# Tuning a nanobody against the acetolactate synthase small subunit

The target is the small subunit of acetolactate synthase from Gallaecimonas, or possibly one domain of it.

Target sequence: MTESTLYITLRPAPAALERLLRLVRHRGFQLTQVQWHPQGVRLSVKHEHPLSHLTRQLEKLADVVSLTEEAV

Starting nanobody, numbered sequentially along the chain: EVQLVESGGGLVQPGGSLRLSCAASDYISDDSLTGWYRQAPGKGREFVAAIFRDGVRVYADSVKGRFTISRDNSKNTVYLQMNSLRAEDTAVYYCAATDLDDDLRRYWGQGTQVTVSS

Predicted complex (target, then binder):
Amino acid sequence: MTESTLYITLRPAPAALERLLRLVRHRGFQLTQVQWHPQGVRLSVKHEHPLSHLTRQLEKLADVVSLTEEAV
Amino acid sequence: EVQLVESGGGLVQPGGSLRLSCAASDYISDDSLTGWYRQAPGKGREFVAAIFRDGVRVYADSVKGRFTISRDNSKNTVYLQMNSLRAEDTAVYYCAATDLDDDLRRYWGQGTQVTVSS
């Protein structure tokens, strides 16, 4: 099981954090750390599925401006 | 209809501690996120911290390390332990719960005042 960290820039919108977290959990990625700030979210997930399965879905959210995978 | 009841607000000196509670009147869902937002005078409502029913925690950068969120599922209650309080933590704290199994249906409490002043 691999752990990856993403930084996701979000549009300011009601429930943007919650929509993002729901998608992550629904896709079977296990959240381990979530740190919020006004312009976005830094999150870590444990996963057996390829990370691209999650990132492709996250990029479809209207709330998401950009997404970056952080190096170790 | 689920109702959220906050308690534990008050007046405290800088460096002090308070513990907020948020009790839900009924079970929400297996996948729900409960926590707090706060609103200082003249500012917008700001996310503080939340916890999933399975125990995964979410914190704003501004409170990480000082605030600890926890839950007691048997009482449908979420707690926010606030330590090392500062003047900038002064706000009305609103409990909020979001049902991820019901299209993000959101419930709000009435708010409790936290004032950090010398």
């Amino acid at each position: 099981m691999t752990e990856s960290t993403l930084y996701i820039t979000l549009r300011p919108a009601p429930a943007a954090l919650e929509r993002l977290l729901r998608l992550v959990r629904h896709r079977g990625f296990q959240l381990t750390q979530v740190q919020w700030h006004p312009q976005g979210v830094r999150l870590s997930v444990k996963h057996e599925h390829p990370l691209s399965h999650l990132t492709r879905q996250l990029e479809k959210l209207a709330d998401v401006v950009s997404l970056t995978e952080e190096a170790v | 209809e689920v109702q959220l009841v906050e308690s534990g607000g008050g007046l405290v000196q800088p460096g002090g501690s308070l513990r907020l509670s948020c009790a839900a009147s009924d079970y929400i869902s297996d996948d729900s996120l409960t926590g707090w937002y706060r609103q200082a005078p003249g500012k917008g409502r700001e996310f503080v911290a939340a916890i999933f029913r399975d125990g995964v925690r979410v914190y704003a950068d501004s409170v990480k390390g000082r605030f600890t969120i926890s839950r007691d599922n048997s009482k449908n209650t979420v707690y926010l332990q606030m330590n090392s309080l500062r003047a900038e933590d002064t706000a009305v704290y609103y409990c909020a719960a979001t049902d991820l199994d019901d299209d993000l249906r959101r419930y709000w409490g009435q708010g409790t005042q936290v004032t950090v002043s010398s």

Every structure and outcome here is a computed prediction, with no affinity measurement behind it.

## Trial 1: Position 106

With leucine in place of Arg106 in CDR3, the nanobody underperforms the starting design badly in silico. The arginine forms a salt bridge with Glu18 on the target's helix, whereas the variant has no reliable binding pose. Leucine offers neither charge nor hydrogen bonds, so it may be a poor neighbour for that acid. The starting sequence remains the working design.

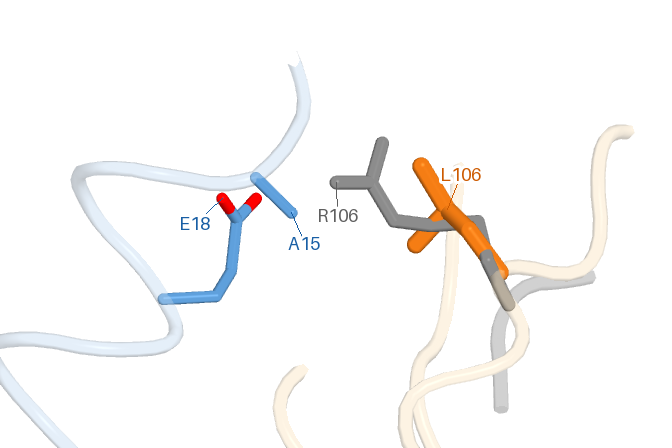
Leucine (orange) in place of Arg106 (gray), overlaid on the earlier pose near target Ala15 and Glu18 (blue). Only one of the repeated predictions is pictured each time, with dashes for its possible hydrogen bonds; the text follows the consensus of the predictions, so the two can differ.

## Trial 2: Positions 33, 52 and 100

Arginine in place of Leu33, tyrosine in place of Phe52 and glutamine in place of Leu100 together underperform by a wide margin. In the working design, Leu33 grazes target Glu18 and Leu21, Phe52 rests against target Leu21 and Arg25, and Leu100 lies along target Arg22. Each mutation makes a greasy side chain more polar, which may explain the uncertain pose, but none can be singled out.

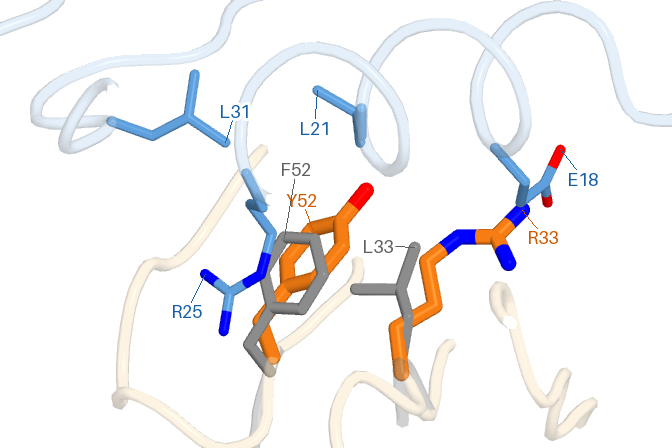
Tyrosine in place of Phe52 and arginine in place of Leu33, overlaid on the earlier pose near target Glu18, Leu21 and Arg25.

## Trial 3: Position 104

Aspartate in place of Leu104 underperforms sharply. This CDR3 leucine nestles among target Glu18, Arg19 and Arg22, and without it no convincing complex emerges. An acid might seem suited to those arginines, but charged side chains also have hydrocarbon stems. Leucine probably covers these, while aspartate covers less and may repel Glu18.

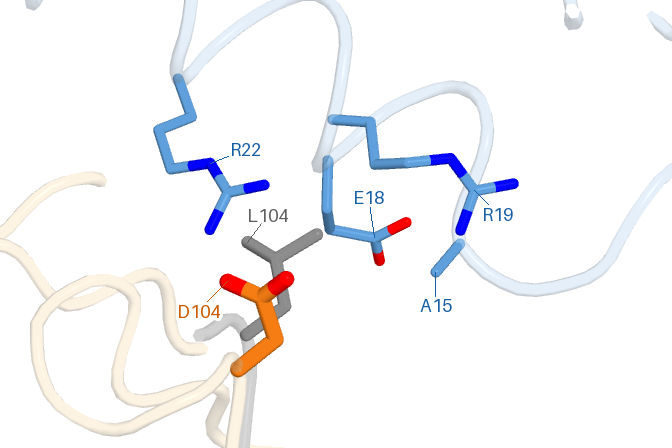
Aspartate in place of Leu104, overlaid on the earlier pose near target Glu18, Arg19 and Arg22.

## Trial 4: Positions 31, 33 and 54

Next come glycine in place of Asp31, lysine in place of Leu33 and leucine in place of Asp54, a set that heavily underperforms. The aspartates, in CDR1 and CDR2, each pair with target Arg25. Removing them while adding a positive charge at the lightly engaged position 33 plausibly makes the nanobody less welcoming to that arginine. The variant's placement is unresolved.

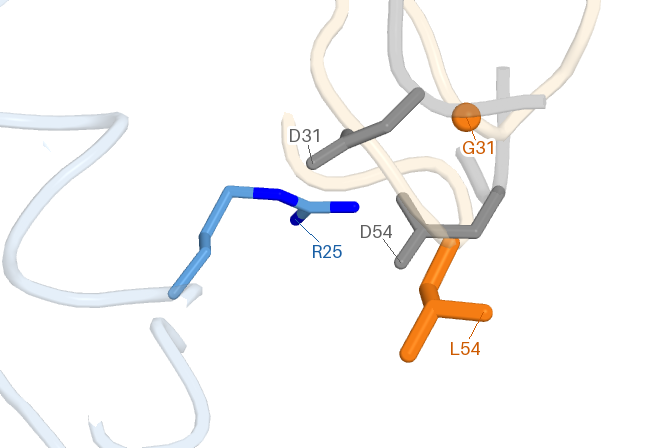
Leucine in place of Asp54 and glycine in place of Asp31, overlaid on the earlier pose near target Arg25.

## Trial 5: Position 54

On its own, isoleucine in place of Asp54 greatly underperforms in silico. It cannot reproduce the salt bridge to target Arg25, and the model finds no dependable pose. The nanobody's Asp31 is still present, so it apparently cannot make up for a hydrophobic residue at 54.

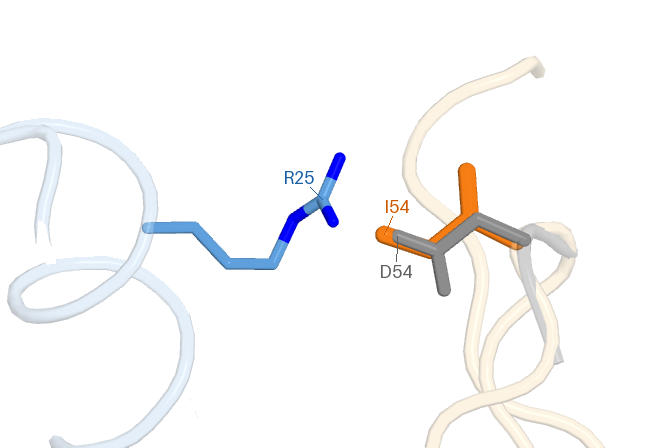
Isoleucine in place of Asp54, with target Arg25.

## Trial 6: Positions 31, 52 and 106

A variant with glutamate in place of Asp31, tyrosine in place of Phe52 and tyrosine in place of Arg106 underperforms severely. Glutamate keeps the charge that pairs with target Arg25 but lengthens its reach. Position 52 gains a hydroxyl near target Leu21, and 106 gives up the charge facing target Glu18. Any of these could account for the loss of a well-defined complex.

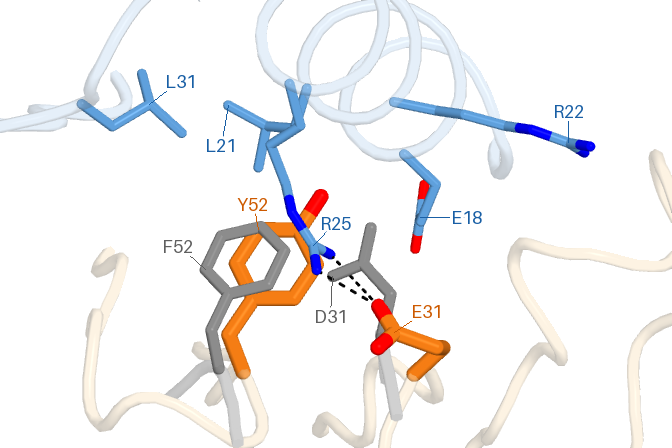
Tyrosine in place of Phe52 and glutamate in place of Asp31, with target Glu18, Leu21, Arg22, Arg25 and Leu31.

## Trial 7: Positions 52, 103 and 104

Leucine in place of Phe52, serine in place of Asp103 and glycine in place of Leu104 leave the nanobody underperforming by a long way. All three shrink a side chain facing the target's helix. Gone are the ring against Leu21 and Arg25, the acid paired with Arg22, and the leucine covering Glu18, Arg19 and Arg22. Too little may remain to hold a pose.

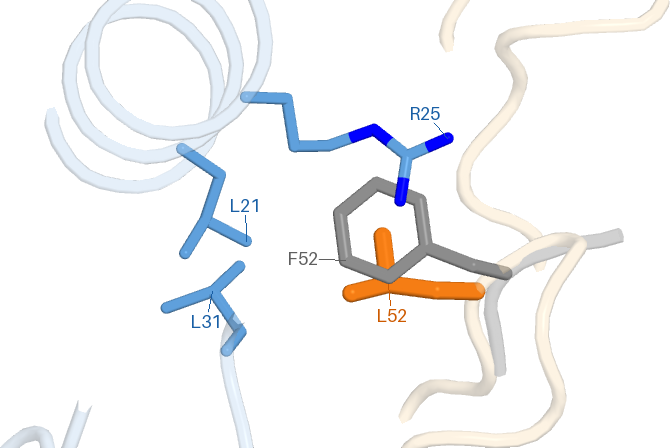
Leucine in place of Phe52, with target Leu21, Arg25 and Leu31.

## Trial 8: Positions 52, 58 and 100

Combining tyrosine in place of Phe52, phenylalanine in place of Val58 and alanine in place of Leu100 underperforms markedly, with no trustworthy pose. Val58, in CDR2, meets Val34 on a target strand, where a ring may be too bulky, and alanine offers target Arg22 little surface. Tyrosine at 52 is again a suspect, though never tested alone.

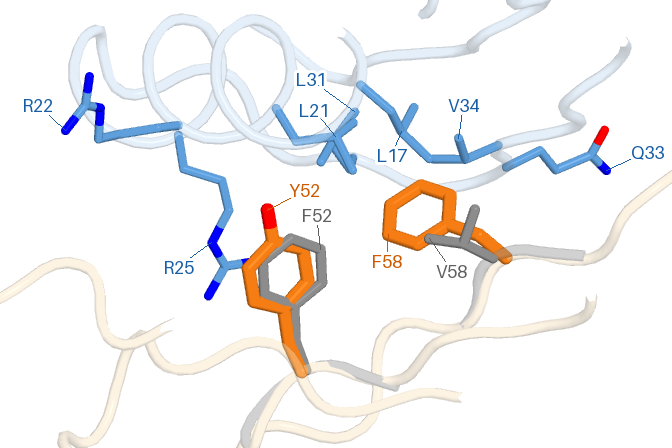
Tyrosine in place of Phe52 and phenylalanine in place of Val58, overlaid on the earlier pose near target Leu21, Arg25 and Val34.

## Trial 9: Positions 57, 98 and 106

With glutamate in place of Arg57, phenylalanine in place of Thr98 and glutamine in place of Arg106, the nanobody outperforms in silico and becomes the working design.

Position 57 only brushes target Val34, before and after. Phe98 sits against target Glu18 as threonine did, but with a broader face. Gln106 surrenders the salt bridge to Glu18 and just reaches target Ala15, so that bridge is dispensable in this setting. Unlike the leucine of trial 1, glutamine stays polar.

Elsewhere, the nanobody's Val56 and Phe52 now meet target Leu31, and the Leu100 backbone hydrogen-bonds to target Arg22 and His26. The interface seems to settle more snugly, though the credit belongs to the set.

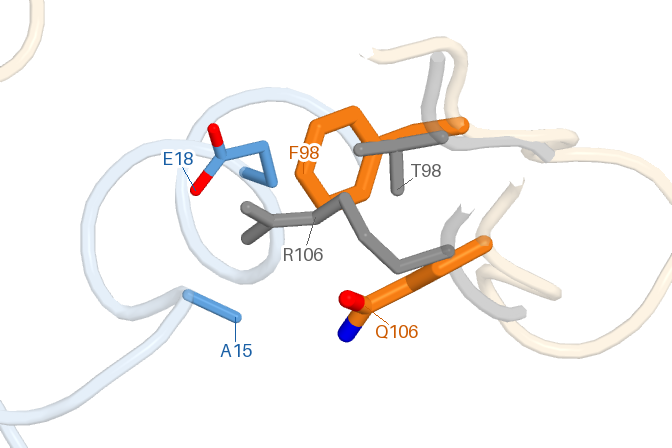
Phenylalanine in place of Thr98 and glutamine in place of Arg106, with target Ala15 and Glu18.

## Trial 10: Position 58

Arginine in place of Val58 drastically underperforms the new working design. Valine makes a compact hydrophobic contact with target Val34, right beside the backbone pairing between the nanobody's Tyr59 and that strand. A long, charged side chain probably fits poorly here, and the variant cannot be placed with confidence.

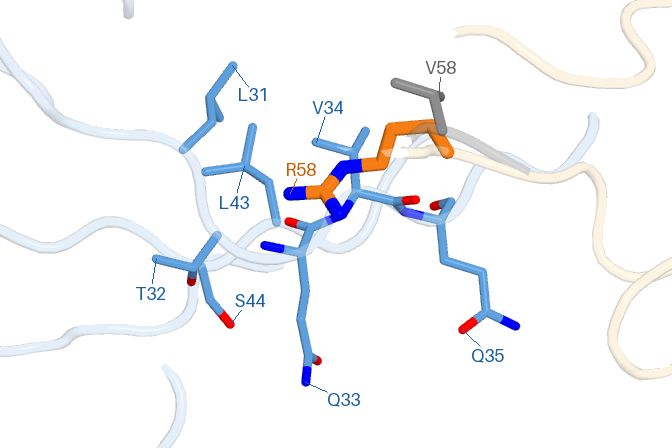
Arginine in place of Val58, overlaid on the earlier pose near target Leu31, Gln33, Val34 and Gln35.

## Trial 11: Positions 52, 103 and 104

Histidine in place of Phe52, asparagine in place of Asp103 and tyrosine in place of Leu104 underperform by a large margin, leaving the pose uncertain. Asp103 only skims target Arg22 in this working design. The likelier causes are a more polar ring against target Leu21, Arg25 and Leu31, or extra bulk where Leu104 fits against the helix.

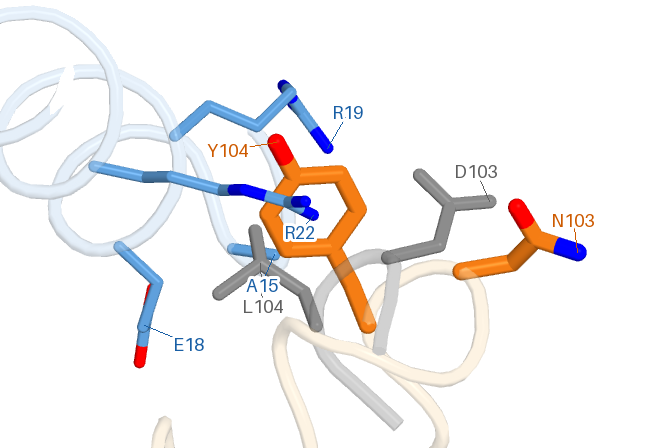
Tyrosine in place of Leu104 and asparagine in place of Asp103, with target Glu18, Arg19 and Arg22.

## Trial 12: Positions 59, 98 and 100

Tryptophan in place of Tyr59, tyrosine in place of Phe98 and methionine in place of Leu100 jointly outperform the working design in silico, and all three are carried forward.

Each keeps its predecessor's role. Trp59 pairs backbone to backbone with target Val34 and Trp36, and Tyr98 leans on target Glu18. Met100 lies along target Arg22 and retains the backbone hydrogen bonds to Arg22 and His26. Meanwhile, the nanobody's Val58 picks up target Leu21, and its Asp61 loses a hydrogen bond to target Gln35. These modest shifts do not clearly explain the gain.

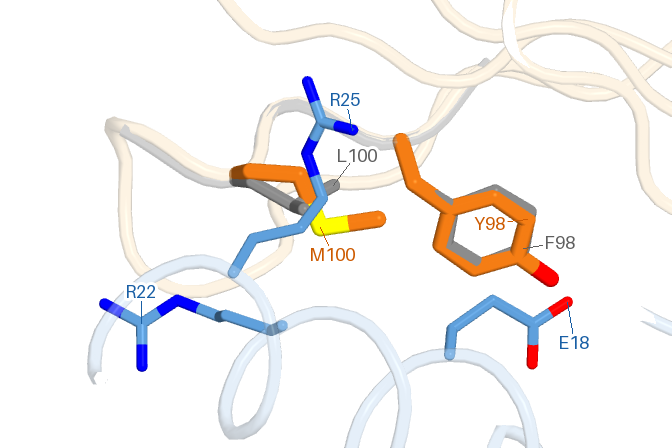
Methionine in place of Leu100 and tyrosine in place of Phe98, with target Glu18, Arg22 and Arg25.

## Trial 13: Position 98

Putting phenylalanine back in place of Tyr98 outperforms in silico, and this version becomes the working design. Either ring rests on target Glu18, so the contacts do not reveal why. The hydroxyl may simply lack a useful partner. The result suggests that the previous gain came from the nanobody's Trp59, Met100 or both.

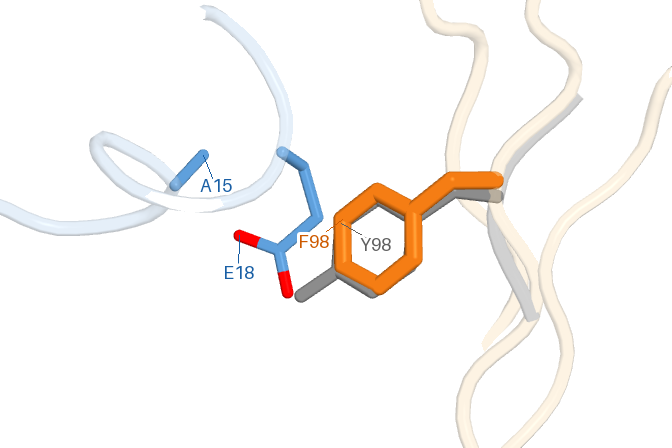
Phenylalanine in place of Tyr98, with target Ala15 and Glu18.

## Trial 14: Positions 52, 98 and 103

Glutamate in place of Phe52, asparagine in place of Phe98 and tyrosine in place of Asp103 underperform steeply. The nanobody loses its ring against target Leu21, Arg25 and Leu31, its ring on Glu18, and the salt bridge that Asp103 is once more making with Arg22. No credible pose remains, so any attraction between the new glutamate and target Arg25 seems insufficient.

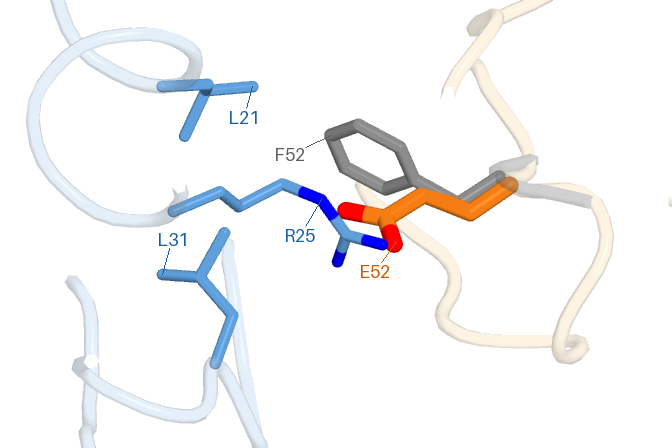
Glutamate in place of Phe52, overlaid on the earlier pose near target Leu21, Arg25 and Leu31.

## Trial 15: Positions 31, 52 and 104

Given arginine in place of Asp31, tyrosine in place of Phe52 and tyrosine in place of Leu104, the nanobody underperforms badly. The charge reversal turns a partner of target Arg25 into a likely source of repulsion. The tyrosines also add bulk and polarity to hydrophobic contacts with the helix, so the ill-defined pose has several possible causes.

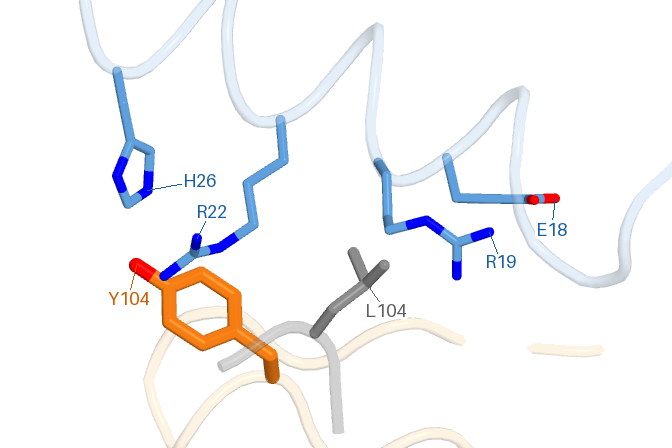
Tyrosine in place of Leu104, overlaid on the earlier pose near target Glu18, Arg19, Arg22 and His26.

## Trial 16: Positions 59, 103 and 104

Leucine in place of Trp59, tyrosine in place of Asp103 and tryptophan in place of Leu104 greatly underperform, and the model cannot settle on a complex. Position 59 binds target Val34 and Trp36 through its backbone, which leucine could in principle still do. That points tentatively to CDR3, where large rings replace the acid paired with target Arg22 and the leucine beside it.

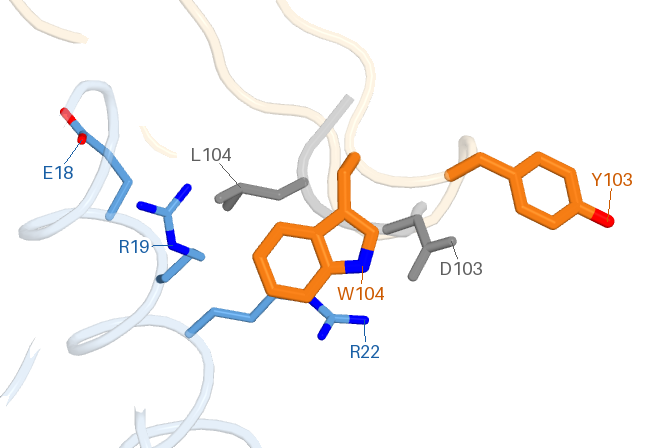
Tryptophan in place of Leu104 and tyrosine in place of Asp103, overlaid on the earlier pose near target Glu18, Arg19 and Arg22.

## Trial 17: Position 52

Leucine in place of Phe52, alone this time, underperforms by a wide margin in silico. It still touches target Arg25 but no longer reaches Leu21 or Leu31. The nanobody's Val58 also loses target Leu21, and although Met100 picks that residue up, it does not compensate. Being hydrophobic appears insufficient here, probably because it takes a ring to span helix and strand.

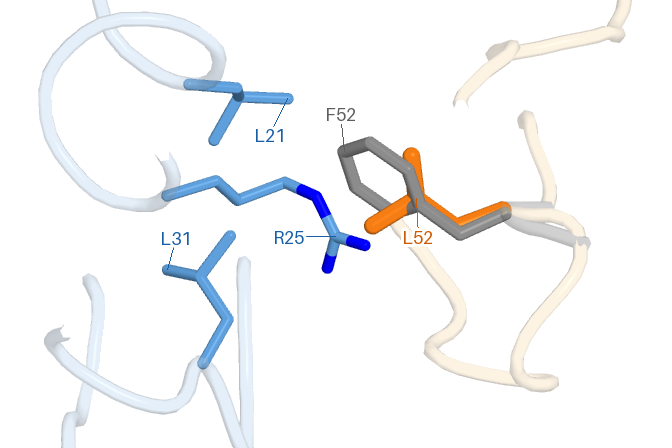
Leucine in place of Phe52, with target Leu21, Arg25 and Leu31.

## The resulting nanobody

The best design comes from trial 13 and far outperforms the start in silico, with a confidently predicted interface. It carries glutamate in place of Arg57, tryptophan in place of Tyr59, phenylalanine in place of Thr98, methionine in place of Leu100 and glutamine in place of Arg106.

Its sequence: EVQLVESGGGLVQPGGSLRLSCAASDYISDDSLTGWYRQAPGKGREFVAAIFRDGVEVWADSVKGRFTISRDNSKNTVYLQMNSLRAEDTAVYYCAAFDMDDDLRQYWGQGTQVTVSS

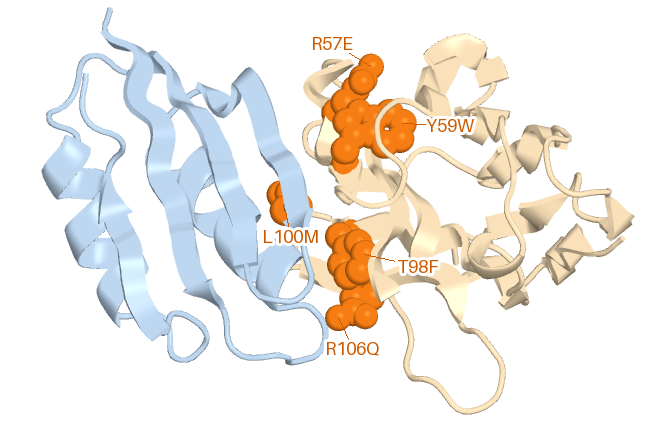
The final complex, with the target pale blue, the nanobody pale orange and the side chains that differ from the start as orange spheres.

## What this target wants from a binder

Along the target's helix, the predictions favor acids at the arginine tips and hydrophobic groups along the side-chain stems. The binder's Asp31 and Asp54 meet Arg25, and Asp103 meets Arg22, with the evidence clearest for Asp54. Phe52 spans target Leu21, Arg25 and Leu31, Phe98 covers Glu18, and Met100 and Leu104 lie against Arg22.

At the target's strand, they favor a compact valine at binder position 58 and backbone pairing from position 59, aromatic in every working design, to Val34 and Trp36. The framework adds contacts that were never varied, including Phe47 against target Leu17 and Trp36, and Tyr37 hydrogen-bonded to Glu18.

The predictions argue against leucine at binder positions 52 or 106, isoleucine at 54, arginine at 58 and aspartate at 104, and they prefer phenylalanine to tyrosine at 98. Every variant that replaces Phe52 or Leu104 fares far worse, though most carry other mutations too, so these two are best left in place.